An antibody Fv against a stress-response A/B barrel protein

The target was a bacterial stress-response A/B barrel domain-containing protein. Its site comprised two helical stretches and an adjoining loop, with hydrophobic side chains set among charged and polar ones.

Target sequence: MLETGPVGKVRNACKRCKIGLEMLVHIVCWKYTPETTPAQREEHIARLRVLPNIIPNIVSFEVGADVLHLERSFDTGLVVKYPDRADLDLYTDHPEHQKVAALGKEIADKVVSVDFFV

Starting Fv: VH: EVQLVQSGAEVKKPGESLKISCKGSGYFLDFASIGWVRQMPGKGLEWMGDIKLKDSDTTYSEKFKVQVTISADKSISTAYLQWSSLKASDTAMYYCARGRWFYDSDYGYVLEYWGQGTLVTVSS VL: DIVMTQTPLSLSVTPGQPASISCRSSQSLVDDRGKNLLHWYLQKPGQSPQLLIYKASILDSGVPDRFSGSGSGTDFTLKISRVEAEDVGVYYCSQSLQSPLTFGQGTKVEIK

Backbone model:
């Protein structure tokens, strides 16, 4: 019962996405209020990092604090990849995501996002 | 995790003043909105108003805005509900609840975490 | 004020059977972003209310999946696929589209 697929190249291209479909990239950046403490920023990031453990169908999930501290810099950045739009919608509507997203809105002066196919 | 602990039950006479409290604990409570909800004996739930602990921004239900004062002391993460002169019709259970605003809506929130309630009895 | 009307006001259910509660609002609960700002709470006997469902259909964390919510605009439904003893209490629908927040009258669910 050992049928192997085509050598590496075709398999690698198809394992992380549906055939003929692009992957969806979700980017969010937070600029916290002056009242948001460093400990609160760390807790926000920690709660974001839990989400890929409980929400299915996430291809990759990265979140961290800004290291450059430029005038144009935000404070925390998130990059998530999904197989398609349906999986982004499942993530968006997940109750644990809803809680962390509400928290982010509460403690930030500005939140920006962009979503695009690759 | 958020916990809300309310002050104990009160037995009062008409005309007396009263201030009940709702003390919160949790990592982000200083950003929280705290709502007050009345439940008269055998009746349903009535939203009375809310307060943001950060800046004491207060919204009242029109029905209640001349009957009670909602206030906060953010240094101890506490919201208050206060009457200057109680009436027998103020006899009820009073709940505080932490509101969670939706990130994807401009106006909506839910009462996510509730205190245990404070029973206020006003009788001659 | 937005008036919330629940039916039935009382419901007696055999354990393991389904239950359905209706909630109707006096005006549409759809906000400018297309979200239904309709929520469900359960108050078990002697307890504070607890959130079950928000934005019509999203189960709060820890709520069993035998609960479901549906509807849009002015007509909403909460369903329990198999009622258990721990589900007894009073169910309230609520709107948060406009101030003041308002609740339905409540639906008392009992086991018969």
């Amino acid at each position: 019962m050992l049928e192997t697929g085509p050598v590496g190249k075709v398999r690698n291209a198809c394992k992380r996405c549906k055939i003929g479909l692009e992957m969806l990239v979700h980017i969010v950046c937070w600029k916290y209020t002056p009242e948001t403490t460093p400990a609160q920023r760390e807790e926000h990031i920690a709660r974001l990092r839990v989400l890929p453990n409980i929400i299915p169908n996430i291809v990759s999930f990265e979140v961290g604090a800004d290291v450059l501290h430029l005038e144009r810099s935000f404070d925390t950045g998130l990059v998530v990849k999904y197989p398609d739009r349906a999986d982004l919608d499942l993530y968006t509507d997940h109750p644990e995501h809803q809680k962390v997203a509400a928290l982010g809105k509460e403690i930030a002066d500005k939140v920006v996002s962009v979503d695009f196919f690759v | 995790e958020v916990q809300l602990v309310q002050s104990g039950a009160e037995v009062k006479k008409p005309g007396e003043s009263l201030k009940i409290s709702c003390k919160g604990s949790g990592y982000f409570l200083d950003f929280a909105s705290i709502g007050w909800v009345r439940q008269m004996p055998g009746k349903g739930l009535e939203w009375m108003g809310d307060i943001k602990l950060k800046d004491s921004d207060t919204t009242y239900s029109e029905k209640f805005k001349v009957q009670v004062t909602i206030s906060a002391d953010k240094s101890i993460s506490t919201a208050y509900l206060q009457w200057s002169s109680l009436k027998a019709s103020d006899t009820a259970m009073y709940y505080c609840a932490r509101g969670r605003w939706f990130y994807d809506s401009d106006y909506g929130y839910v009462l996510e975490y509730w205190g245990q309630g404070t029973l206020v009895t006003v009788s001659s | 004020d937005i008036v919330m009307t629940q039916t039935p006001l009382s419901l007696s259910v055999t354990p393991g059977q389904p239950a359905s509660i209706s909630c109707r609002s006096s005006q549409s609960l759809v906000d400018d972003r297309g979200k239904n700002l309709l929520h469900w709470y359960l108050q078990k006997p002697g307890q504070s209310p607890q959130l079950l469902i928000y934005k019509a259909s999203i189960l709060d964390s820890g709520v069993p999946d035998r609960f479901s919510g549906s509807g849009s605009g002015t007509d909403f439904t909460l369903k329990i696929s198999r009622v258990e003893a721990e589900d007894v209490g009073v169910y309230y629908c609520s709107q948060s589209l406009q101030s003041p927040l308002t609740f339905g009258q409540g639906t008392k669910v009992e086991i018969k």

All structures were computed, and every binding outcome is a prediction from a modelled interface, not a measurement. Binder residues are marked heavy or light and numbered sequentially along each chain. Each step was made on the best design so far, the template.

In step 1, heavy p.Phe28Pro/p.Asp30Asn made the binder far inferior to the template in predicted binding. In CDR-H1, heavy Phe28 had bridged the helices, touching target Gln40, Glu43, Arg47, Leu103 and Ile107, while heavy Asp30 hydrogen-bonded to target Gln40. The variant could not be placed reliably. Proline probably could not fill the ring's space, though neither substitution was tested alone.

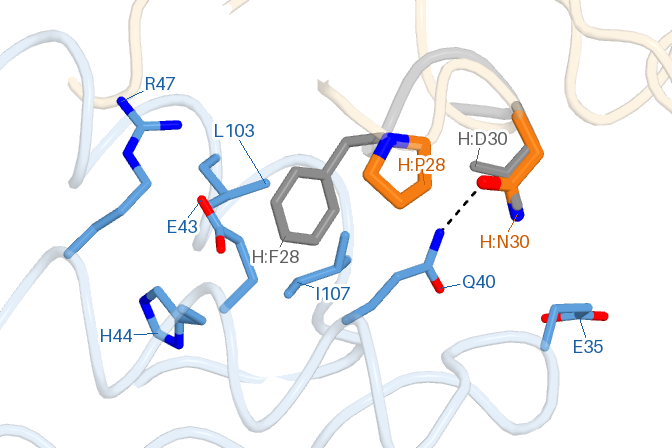
Heavy p.Phe28Pro/p.Asp30Asn near target Gln40, Arg47 and Leu103, with old side chains gray, new ones orange and target residues blue. Only one of the repeated predictions is pictured each time, with dashes for its possible hydrogen bonds; the discussion ignores those that don't recur across predictions.

In step 2, the binder bearing heavy p.Phe28Leu/p.Phe31Tyr/p.Arg98Asp/p.Glu112Gly was predicted to engage the target far less tightly than the template. Heavy Phe31 had rested against target Glu35, Thr36, Glu106 and Ile107. In CDR-H3, heavy Arg98 and Glu112 had formed salt bridges with target Glu106 and Lys99, respectively. No trustworthy complex emerged, plausibly because both phenylalanines were altered while an acid was introduced near target Glu106.

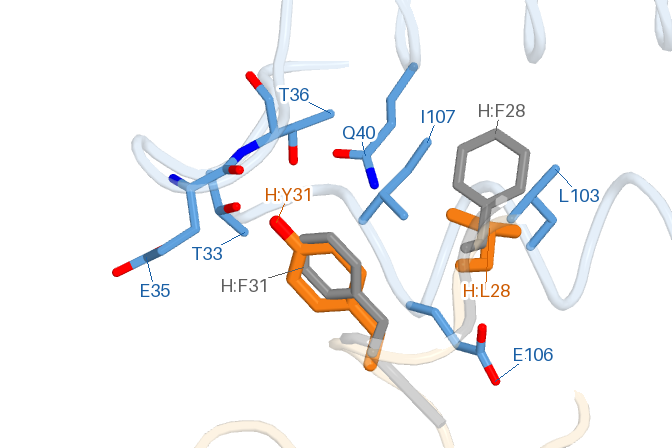
Heavy p.Phe28Leu/p.Phe31Tyr laid onto the template's pose, beside target Glu35, Leu103 and Ile107.

In step 3, heavy p.Asp30Tyr/p.Trp101Pro was predicted to benefit binding, and the variant became the template. Heavy Trp101 had only grazed target Ala102, whereas proline sat against Ala102 and Glu106, suggesting that a compact ring fitted this helix better. Heavy position 30 traded its hydrogen bond to target Gln40 for contact with Glu35. Among other shifts, heavy Asp106 gained a salt bridge to target Lys105, and heavy Glu112 lost its own. Either substitution could have supplied the gain.

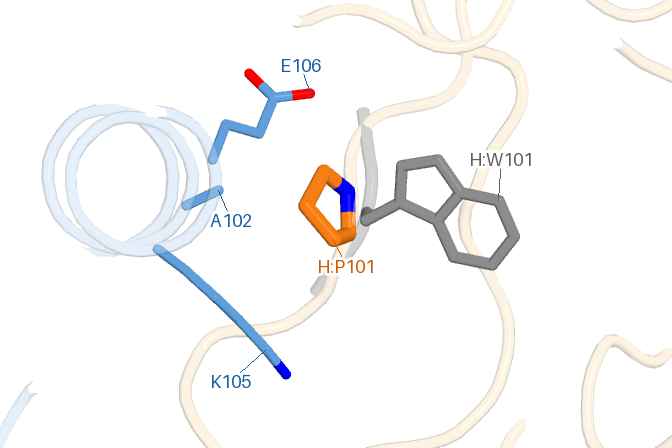
Heavy p.Trp101Pro beside target Ala102, Lys105 and Glu106.

In step 4, heavy p.Phe28Pro/p.Tyr30Asn/p.Arg100Trp/p.Tyr103Ala made predicted binding far weaker. Heavy Arg100 had lain along target Lys99 and Ala102, and heavy Tyr103 against target His97 and Ala101. The new contacts were too uncertain to read. Loss of heavy Phe28 was again a suspect, though confounded by the other substitutions.

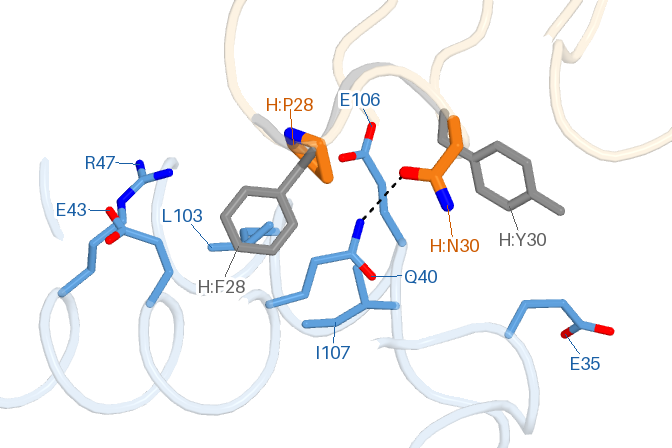
Heavy p.Phe28Pro/p.Tyr30Asn with target Glu35, Gln40, Arg47 and Ile107.

Step 5, heavy p.Tyr103Pro, was worth a look because it improved predicted binding, and it was carried forward. Proline kept the contact with target Ala101 and exchanged His97 for Gln98. The gain came despite losing the salt bridge from heavy Asp106. I would infer that proline's restricted backbone helped hold CDR-H3 in a shape suited to the helix.

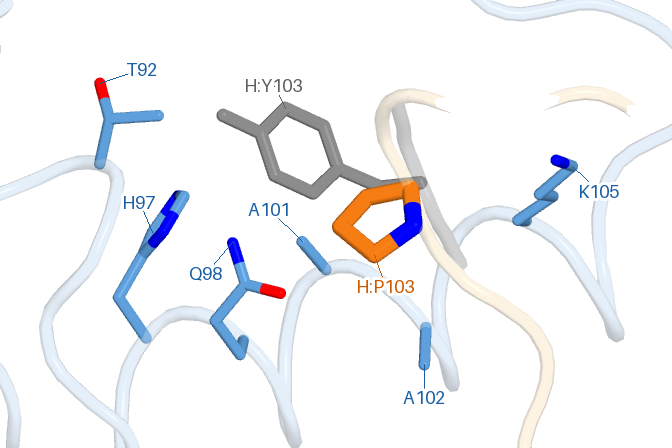
Heavy p.Tyr103Pro beside target His97, Gln98 and Ala101.

In step 6, heavy p.Tyr30Phe/p.Phe31Lys seemed highly unfavorable to modelled binding. It removed the hydroxyl at heavy position 30 and put a flexible, charged side chain where heavy Phe31 had reached from the target loop to Ile107. No dependable binding mode was found. Nearby target Glu35 and Glu106 might seem to invite lysine, but any attraction apparently failed to make up for what was lost.

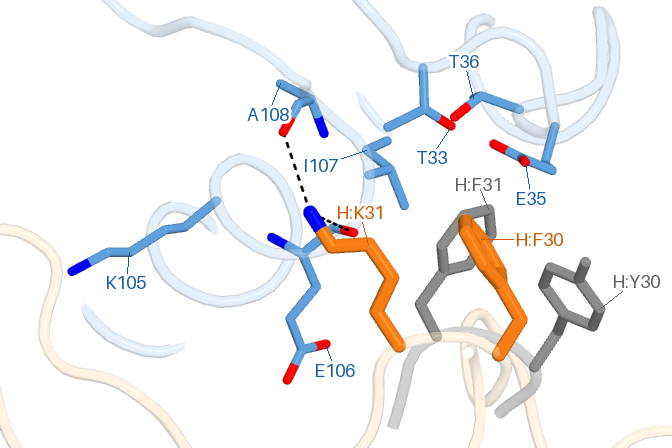
Heavy p.Tyr30Phe/p.Phe31Lys near target Glu35, Glu106 and Ile107.

In step 7, heavy p.Phe31Leu/p.Pro101Ala left the binder far inferior to the template in predicted binding. Leucine lost target Glu35 and Thr36 and merely brushed Leu103, Glu106 and Ile107, while alanine scarcely reached Ala102 and Glu106. Heavy Tyr30 gained a hydrogen bond to target Gln40, but heavy Tyr27 lost its backbone bond there. Both replacements were probably too small to maintain the fit.

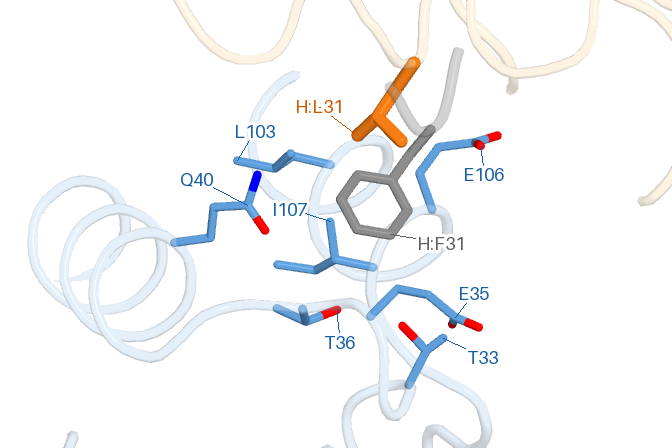
Heavy p.Phe31Leu among target Glu35, Thr36, Glu106 and Ile107.

In step 8, the binder bearing heavy p.Tyr27Ile and light p.Ser61Asn was expected to engage the target about as tightly as the template, which was retained. Isoleucine lost target Ala39 but kept contact with Gln40 and Glu43, including the backbone hydrogen bond to Gln40, which needs no aromatic ring. In CDR-L2, asparagine preserved serine's hydrogen bond to target Glu96. A salt bridge from light Asp60 to target Lys99 brought no evident net gain.

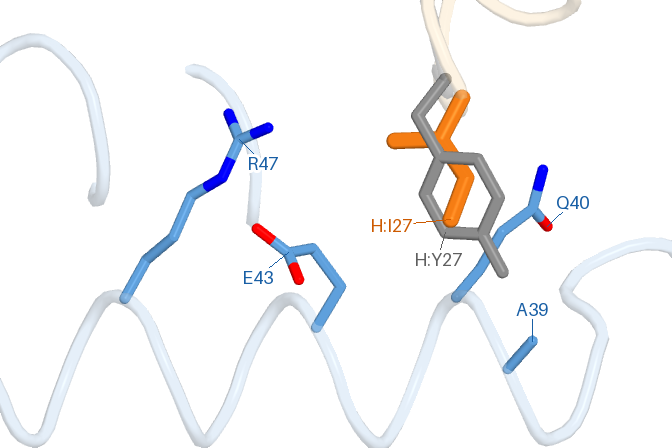
Heavy p.Tyr27Ile beside target Ala39, Gln40 and Glu43.

In step 9, heavy p.Pro101Tyr was predicted to be detrimental to binding. Proline had fitted against target Ala102 and Glu106, whereas tyrosine only skimmed Ala102. This lone substitution showed that proline mattered here, presumably through its compact shape or its hold on the backbone.

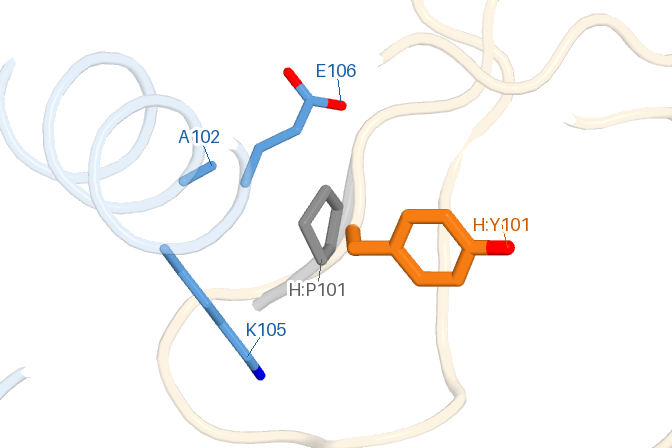
Heavy p.Pro101Tyr with target Ala102, Lys105 and Glu106.

In step 10, heavy p.Tyr27Phe/p.Phe31Ile/p.Ala32Leu/p.Ser105Arg made computed binding much weaker. Heavy Ile31 retained target Glu106 and Ile107 but lost Glu35 and Thr36, and heavy Phe27 lacked the backbone bond to target Gln40. Heavy Leu32 found no lasting contact, while heavy Arg105 kept serine's backbone bond to target Lys105. An aliphatic residue at heavy position 31 had again missed the target loop, which probably contributed.

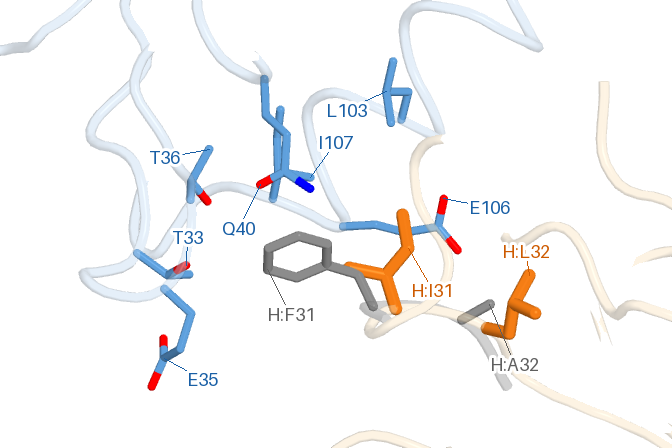
Heavy p.Phe31Ile/p.Ala32Leu near target Glu35, Thr36, Glu106 and Ile107.

Step 11, heavy p.Leu29Phe/p.Tyr30Asn/p.Gly99Leu/p.Pro101Trp, deserved a look because it impaired predicted binding. Heavy position 29 still had no stable contact, and heavy position 99 still only grazed target Glu106. Heavy Asn30 hydrogen-bonded to target Gln40 instead of touching Glu35, and light Tyr54 lost target Gln98. Tryptophan made just glancing contact where proline had fitted closely, the likeliest cause given step 9.

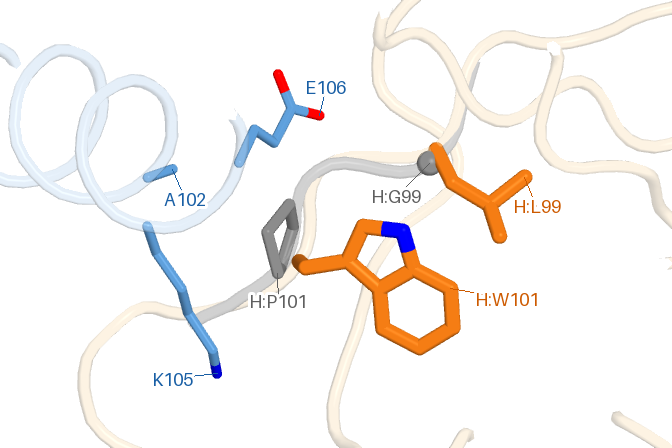
Heavy p.Gly99Leu/p.Pro101Trp beside target Ala102, Lys105 and Glu106.

In step 12, heavy p.Tyr30Asn/p.Ala32Gly/p.Gly99Leu with light p.Arg33Tyr appeared favorable to predicted binding, and all were carried forward. Their own contacts did not explain this. Heavy Asn30 gave up target Glu35, heavy positions 32 and 99 still only brushed target Glu106, and light position 33 in CDR-L1 had no persistent contact before or after. However, heavy Phe31 gained target Gln40 and heavy Pro101 gained target Lys105, so the loops may have settled more closely.

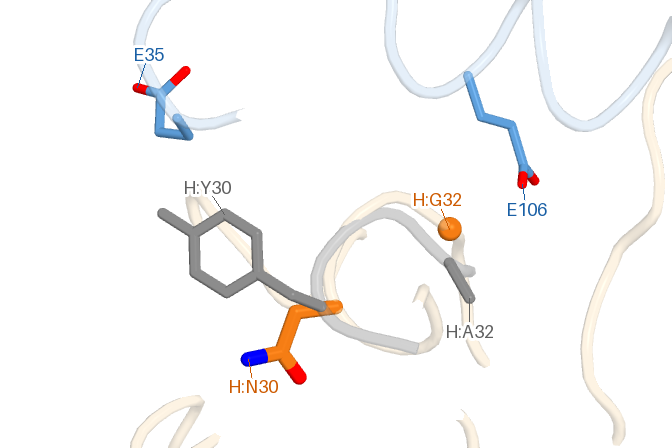
Heavy p.Tyr30Asn/p.Ala32Gly with target Glu35 and Glu106.

In step 13, light p.Ser61Ile left predicted binding about on par with the template and was not kept. The hydrogen bond to target Glu96 gave way to contact with Pro95, Glu96 and Lys99. Heavy Glu112 regained its salt bridge to target Lys99, but heavy Arg100 brought a like charge near that lysine. These effects may have cancelled.

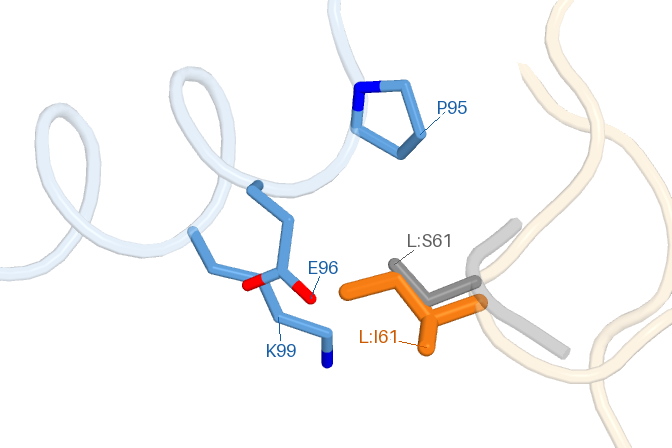
Light p.Ser61Ile beside target Pro95, Glu96 and Lys99.

In step 14, the binder bearing heavy p.Tyr27His/p.Phe31Tyr/p.Arg98Gln/p.Ser105Thr was predicted to engage the target far less tightly than the template. Heavy Tyr31 hydrogen-bonded to target Gln40 and the Glu35 backbone but no longer lay against Glu35 and Thr36. Heavy Gln98 lost the salt bridge to target Glu106, and heavy His27 lost target Glu43 and the backbone bond to Gln40. Heavy Thr105 kept its backbone bond. The new hydrogen bonds apparently could not repay these losses.

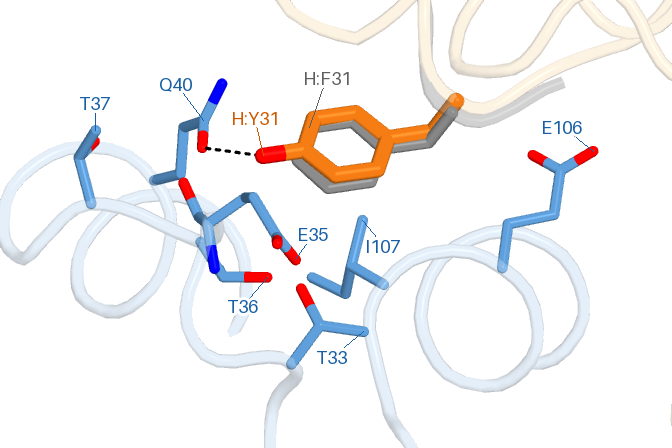
Heavy p.Phe31Tyr among target Glu35, Thr36, Gln40 and Ile107.

The best design was that of step 12, with predicted binding far better than at the start. It carried heavy p.Asp30Asn/p.Ala32Gly/p.Gly99Leu/p.Trp101Pro/p.Tyr103Pro and light p.Arg33Tyr, and its interface was modelled with confidence.

Final Fv: VH: EVQLVQSGAEVKKPGESLKISCKGSGYFLNFGSIGWVRQMPGKGLEWMGDIKLKDSDTTYSEKFKVQVTISADKSISTAYLQWSSLKASDTAMYYCARLRPFPDSDYGYVLEYWGQGTLVTVSS VL: DIVMTQTPLSLSVTPGQPASISCRSSQSLVDDYGKNLLHWYLQKPGQSPQLLIYKASILDSGVPDRFSGSGSGTDFTLKISRVEAEDVGVYYCSQSLQSPLTFGQGTKVEIK

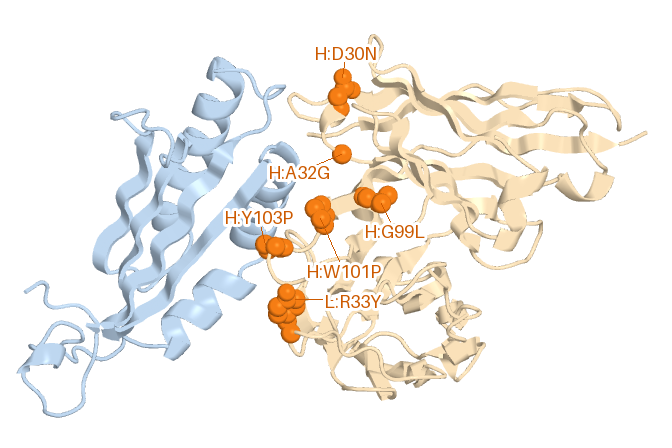
The whole final complex, with the target pale blue, the binder pale orange and side chains that differ from the start as orange spheres.

For this target, the predictions favored phenylalanine at heavy positions 28 and 31, covering the patch around target Ile107, and proline at heavy positions 101 and 103, against target Ala102 and Ala101, respectively. The favored design also kept salt bridges from heavy Lys54 to target Glu35 and from heavy Arg98 to target Glu106, along with backbone hydrogen bonds to target Gln40 and Lys105. Light position 61 tolerated polar or hydrophobic side chains, and heavy position 27 accepted isoleucine with its backbone bond intact. The predictions argued against bulky aromatics at heavy position 101 and against replacing heavy Phe28, Phe31 or Arg98, although those residues were only ever changed alongside others.